# Nanobody design against a phage gp6-like head-tail connector protein

Target sequence: MLVSTDLAKGFLRVDEDAGEDAVIEELLMAAEQVVIGYLNRPVFESQAALDAAIQAGTAGDDPMVSNAAIRAAILKVCGEIYKNREDTAQSQSPVSLDFRRLVWAYRRFNGV

Starting nanobody, numbered sequentially along the chain: QVQLVESGGALVQPGGSLRLSCAASGFTLRTAFLRWYRQAPGKEREWVAGMTGNFGLASYEDSVKGRFTISRDDARNTVYLQMNSLKPEDTAVYYCNVLGTGNYWGQGTQVTVSS

The predicted pose of the binder on its target:
Amino acid sequence: MLVSTDLAKGFLRVDEDAGEDAVIEELLMAAEQVVIGYLNRPVFESQAALDAAIQAGTAGDDPMVSNAAIRAAILKVCGEIYKNREDTAQSQSPVSLDFRRLVWAYRRFNGV
Amino acid sequence: QVQLVESGGALVQPGGSLRLSCAASGFTLRTAFLRWYRQAPGKEREWVAGMTGNFGLASYEDSVKGRFTISRDDARNTVYLQMNSLKPEDTAVYYCNVLGTGNYWGQGTQVTVSS
Repeated sequence: MLVSTDLAKGFLRVDEDAGEDAVIEELLMAAEQVVIGYLNRPVFESQAALDAAIQAGTAGDDPMVSNAAIRAAILKVCGEIYKNREDTAQSQSPVSLDFRRLVWAYRRFNGV
Repeated sequence: QVQLVESGGALVQPGGSLRLSCAASGFTLRTAFLRWYRQAPGKEREWVAGMTGNFGLASYEDSVKGRFTISRDDARNTVYLQMNSLKPEDTAVYYCNVLGTGNYWGQGTQVTVSS
């Protein structure tokens, strides 16, 4: 995963004793996939991981290494998902696309 | 080795329904962003639908919204596209795609909507 559960809990201001680690881990995984889907390219946690995938022939086209902007976008999406699951009295909002401002420069458009 | 195999494409009349399947092997769908694309004759491949592999957050191209549903079955490691109210404009080869720490494509399945 590109962002740790501990960092996400700090960002969300979730109580340490709330017992939500498994749920937050699932939401982070989903948030990561949303951001990667927007970027339209493989994203690796480190240069070492990317290099290994290139050597194995599994890196795909236009891979990149994660960075602070990508991690910030993941946290933003995770926070949106987390907030929406707790707000049952309001009209349901889809996950905001505000994260796109953080990572637009890294996006690849379809070369098909 | 990662493999994606689409199936379920057929000839169907306008207004009909089809369900496409994409069986994956060599990785677990939960860890990737799952997508369906399509390519009509003489056109570029276009995105149709996407969802998170673990949580089921889905999004759709405007022209299929309300008619198509992307879903998955973890036990079968399979992605689905349920297509309802099919139109002649939906005629295309449909491709399954998974994106994560790699970018993998199936070979496609033909959908033809014609009277």

All structures and binding outcomes here are computed, and none has been checked by experiment.

## 1. Phe33Glu/Leu99Arg

What does Phe33Glu/Leu99Arg do to the starting nanobody?

It is predicted to weaken binding greatly. In the parent sequence, CDR1's Phe33 rests against target Gln33 and Gly37, while CDR3's Leu99 touches target Ile36, Asn40, Arg41 and Pro42. The candidate has no reliable placement. Burying charges in place of hydrophobic groups is probably costly, though either change could be responsible.

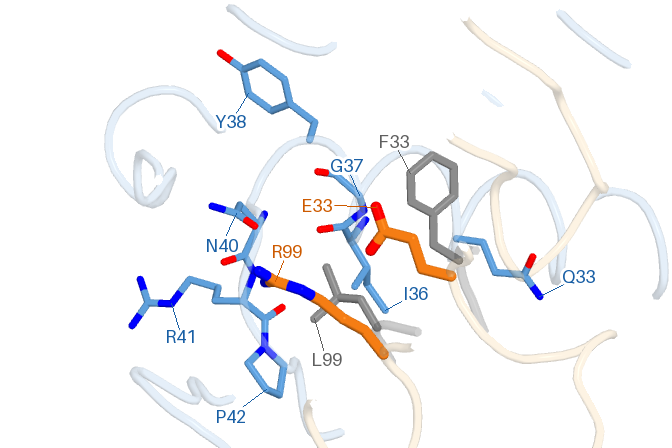
Phe33Glu/Leu99Arg overlaid on the parent's pose near target Gln33, Gly37 and Arg41, with old side chains gray, new ones orange and target residues blue. Here and below, any dashes link polar atoms that lie close in one sampled model; the discussion ignores those that don't recur across predictions.

## 2. Thr31Tyr

How does Thr31Tyr in CDR1 fare?

It ranks far lower. Binder Thr31 only grazes target Gln33, yet with tyrosine the model cannot settle on a complex. So faint a contact does not explain the loss, although the ring might disturb the loop.

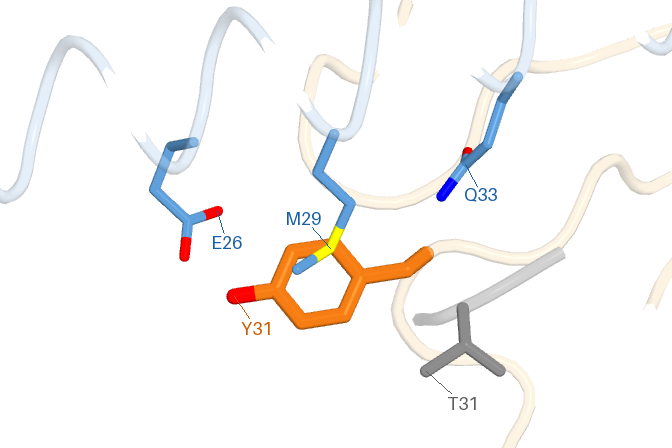
Thr31Tyr overlaid on the parent's pose near target Glu26, Met29 and Gln33.

## 3. Asn54Met/Leu57Val

What follows from Asn54Met/Leu57Val in CDR2?

Predicted affinity is much lower. Binder Asn54 hydrogen-bonds to target Glu26 and Gln33 and to the backbone of Glu26 and Ala30, while Leu57 leans on target Ile81. The candidate's position is uncertain. Methionine lacks the amide that makes those bonds, and valine has less reach than leucine, so both may contribute.

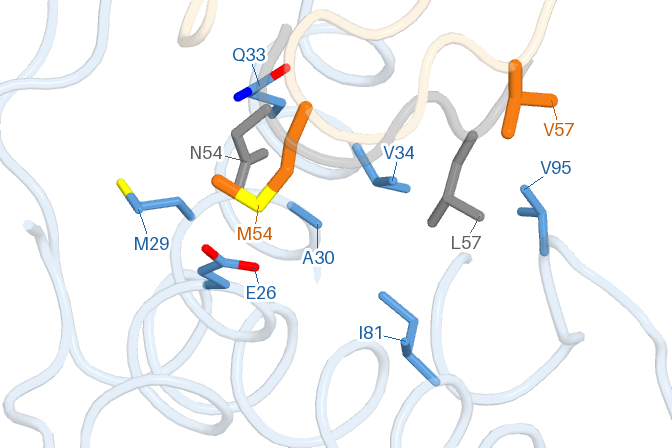
Asn54Met/Leu57Val with target Glu26, Ala30, Gln33 and Ile81.

## 4. Ala32Leu

How does Ala32Leu in CDR1 compare?

It comes out ahead in the prediction and becomes the parent sequence. Both alanine and leucine merely brush target Gln33, so contacts do not account for the gain. The larger side chain may help support the loop.

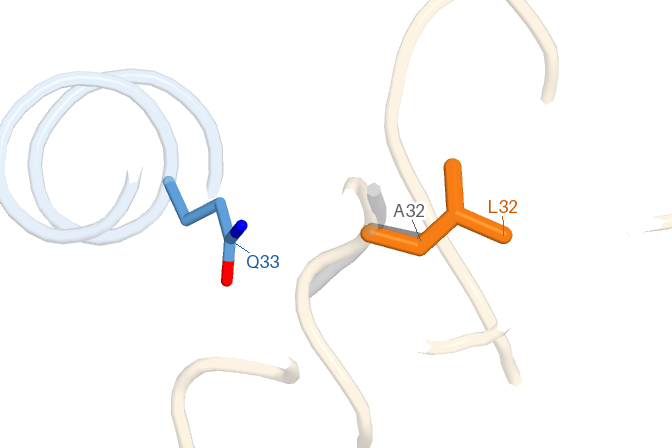
Ala32Leu beside target Gln33.

## 5. Phe55Tyr/Gly100Ser

What is the effect of Phe55Tyr/Gly100Ser?

The candidate is expected to be a much weaker binder. Phe55 in CDR2 sits against target Leu27, Ala30 and Ile81, and Gly100 in CDR3 forms a backbone-to-backbone hydrogen bond with target Val43. No dependable complex emerges after the changes. Tyrosine keeps the ring, whereas serine restricts a flexible backbone, but this pair alone cannot separate their effects.

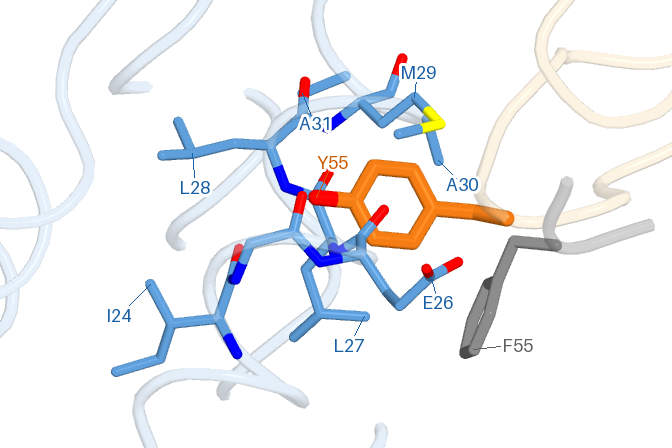
Phe55Tyr overlaid on the parent's pose near target Glu26, Leu27 and Ala30.

## 6. Asn54Phe

Where does Asn54Phe rank?

It ranks far below the parent sequence. Binder Asn54 lies against target Met29 and Ala30 and hydrogen-bonds to Glu26 and Gln33. With phenylalanine, the binding mode is unresolved. A bulky ring unable to make those bonds probably fits poorly so close to the target helix.

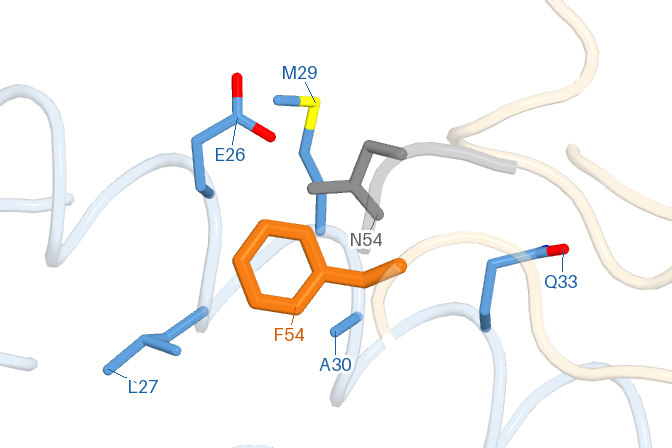
Asn54Phe with target Glu26, Met29, Ala30 and Gln33.

## 7. Leu32Tyr

What happens with Leu32Tyr?

It is predicted to strengthen binding and is carried forward. Like leucine, tyrosine makes only glancing contact with target Gln33. Successively larger side chains have helped at binder position 32, which suggests an indirect benefit to CDR1's shape.

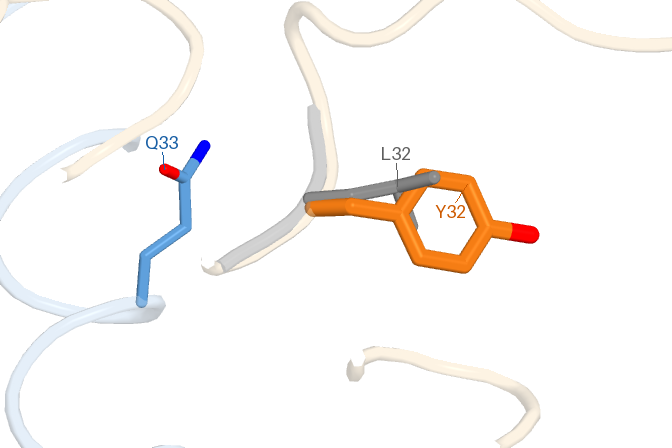
Leu32Tyr beside target Gln33.

## 8. Asn54Phe

How does Asn54Phe fare now that the parent sequence carries Tyr32?

It again comes out far behind in the prediction. Asparagine's hydrogen bonds to target Glu26, Ala30 and Gln33 give way to an uncertain pose. The repeat suggests a local mismatch that the CDR1 change cannot offset.

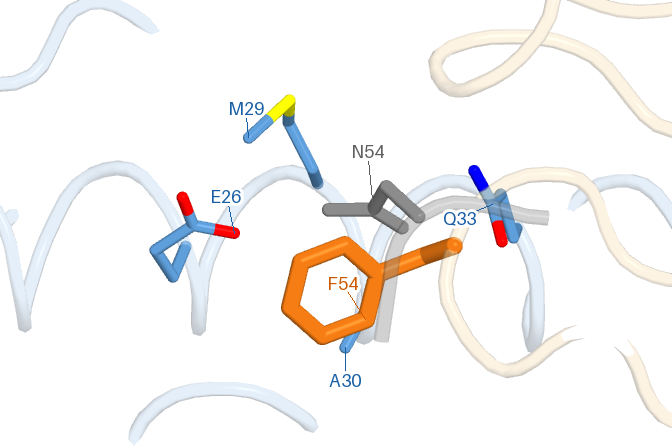
Asn54Phe near target Glu26, Met29, Ala30 and Gln33.

## 9. Gly100Thr

What does Gly100Thr do in CDR3?

Predicted affinity falls sharply. The parent's backbone bond from Gly100 to target Val43 is replaced by no trustworthy arrangement. Threonine has the same backbone bonding groups, so the likely problem is crowding or a loop conformation that only glycine adopts easily. This also casts suspicion on serine in candidate 5.

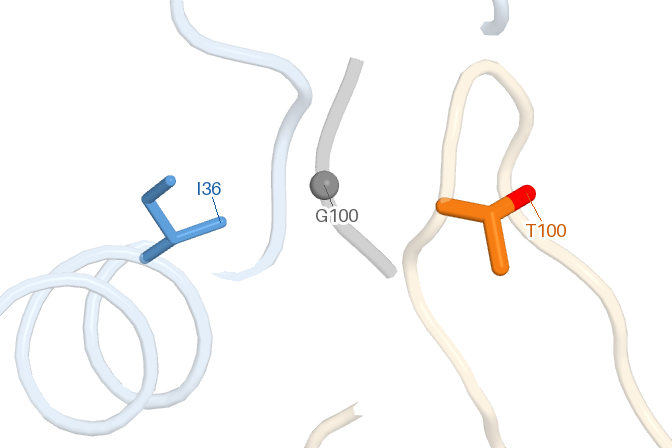
Gly100Thr near target Ile36.

## 10. Thr101Tyr

How does Thr101Tyr in CDR3 compare?

It ranks about level, so the parent sequence keeps threonine. Binder Thr101 touches target Phe44. Tyrosine preserves that contact and also reaches target Glu32, lying against it and forming a hydrogen bond. The extra contact brings no clear gain, perhaps because bonding to glutamate means displacing water.

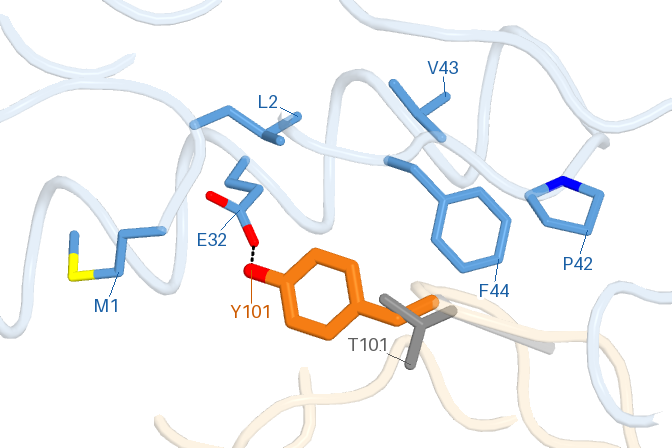
Thr101Tyr with target Glu32 and Phe44.

## 11. Gly100Leu/Gly102Leu

What comes of Gly100Leu/Gly102Leu?

It is predicted to weaken binding severely. Binder Gly100 pairs with the backbone of target Val43, while Gly102 skims target Pro42, Thr58 and Ala59. The candidate cannot be placed with confidence. The leucines may crowd or reshape CDR3, but since position 100 is already sensitive, little can be concluded about position 102.

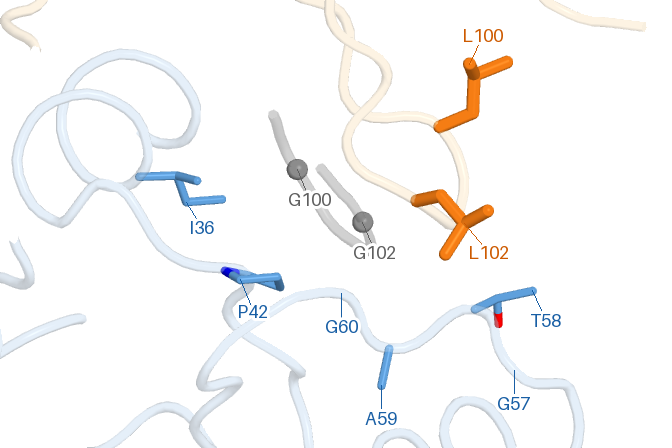
Gly100Leu/Gly102Leu with target Ile36, Pro42, Thr58 and Ala59.

## 12. Arg35Lys

What is the result of Arg35Lys in CDR1?

The candidate ranks lower. Lysine retains the positive charge and the hydrogen bond to target Asn40. Elsewhere, binder Phe33 gains contact with target Val34, and framework Tyr37 and Trp105 with target Asn110. The contacts therefore leave the decline unexplained, though arginine's longer reach and flat guanidinium group may fit better.

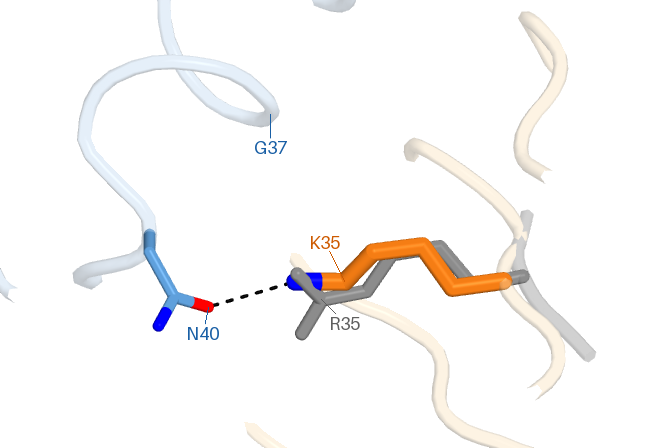
Arg35Lys beside target Gly37 and Asn40.

## 13. Arg35Trp

How does Arg35Trp fare at the same position?

Predicted affinity is far lower. Arginine hydrogen-bonds to target Asn40, whereas tryptophan yields no convincing complex. Together with lysine's smaller loss, this suggests that the site prefers a long, flexible, positive side chain to a rigid ring.

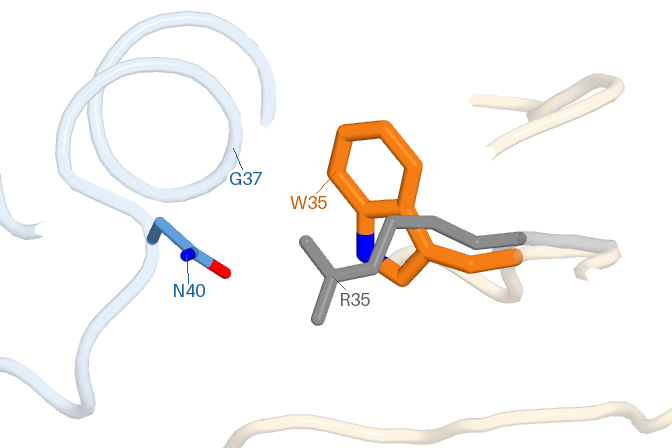
Arg35Trp overlaid on the parent's pose near target Gly37 and Asn40.

## 14. Asn54Ser/Phe55Tyr

What does Asn54Ser/Phe55Tyr do in CDR2?

The candidate is expected to be a stronger binder and becomes the parent sequence. Binder Ser54 gives up asparagine's hydrogen bonds to the target's Glu26 side chain and Ala30 backbone. It still bonds to the Glu26 backbone, touches Met29 and Ala30, and now engages Gln33 through a backbone hydrogen bond.

Binder Tyr55 keeps phenylalanine's contacts with target Leu27 and Ile81, trades Ala30 for Glu26, and adds a backbone hydrogen bond to Glu26. A small polar residue may let the neighboring ring settle better, but neither change is isolated. Tyrosine's acceptance here further implicates Gly100Ser in candidate 5.

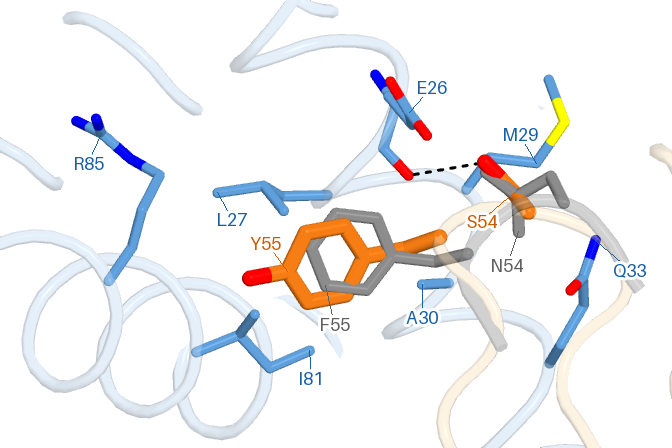
Asn54Ser/Phe55Tyr with target Glu26, Leu27, Met29, Ala30, Gln33 and Ile81.

## 15. Gly100Ile

Where does Gly100Ile rank?

It falls far behind in the prediction. Glycine's backbone pairing with target Val43 again gives way to an ill-defined complex. Polar threonine and nonpolar isoleucine fare similarly, which points to space or backbone geometry as the constraint.

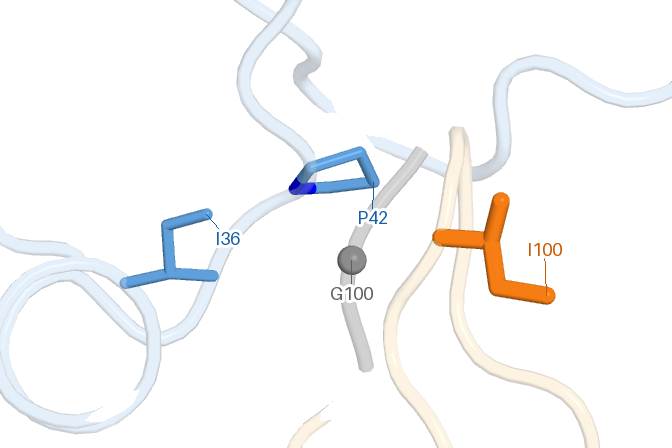
Gly100Ile overlaid on the parent's pose near target Ile36 and Pro42.

## 16. Gly53Pro

What is the effect of Gly53Pro in CDR2?

It is predicted to weaken binding greatly. Binder Gly53 makes a backbone hydrogen bond to target Gln33, and the proline candidate has no reliable pose. Proline removes the backbone NH and restricts rotation, either of which could disrupt the loop's fit.

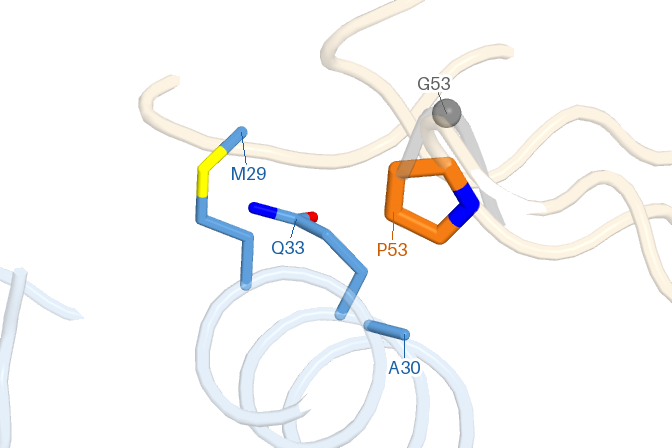
Gly53Pro with target Met29, Ala30 and Gln33.

## What the predictions favor

Candidate 14 is the best overall. It carries Ala32Tyr/Asn54Ser/Phe55Tyr, ranks far above the starting nanobody and has a confidently modeled interface.

Its sequence is: QVQLVESGGALVQPGGSLRLSCAASGFTLRTYFLRWYRQAPGKEREWVAGMTGSYGLASYEDSVKGRFTISRDDARNTVYLQMNSLKPEDTAVYYCNVLGTGNYWGQGTQVTVSS

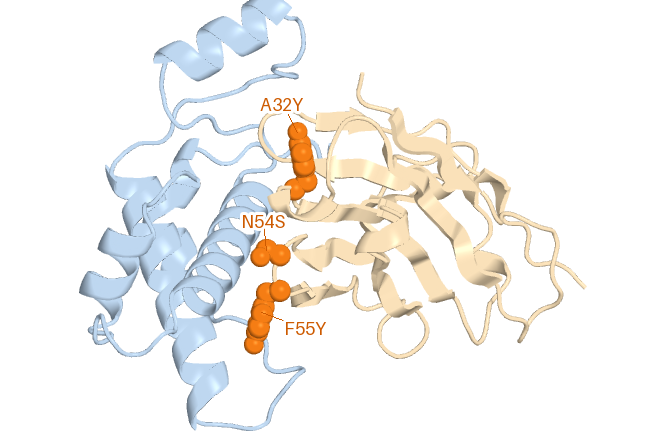
The final complex, with the target pale blue, the binder pale orange and side chains that differ from the start as orange spheres.

Along the target helix bearing Glu26, Ala30 and Gln33, the predictions favor a closely fitting CDR2: glycine at binder position 53, a small polar residue at 54 and an aromatic ring at 55 against target Leu27 and Ile81. Binder Thr52 and Leu57 add packing. In CDR1, they favor keeping Phe33 against target Gln33 and Gly37, Arg35 bonded to target Asn40, and a large residue at 32, preferably tyrosine, despite its minimal contact.

At the target loop from Asn40 to Phe44, the favored CDR3 retains hydrophobic Leu99 and, above all, Gly100 for backbone pairing with target Val43. Binder position 101 accepts threonine or tyrosine against target Phe44.

The predictions argue against replacing binder Gly100 or Arg35, and against proline at 53, bulky hydrophobic groups at 54, tyrosine at 31, and the combination of glutamate at 33 with arginine at 99.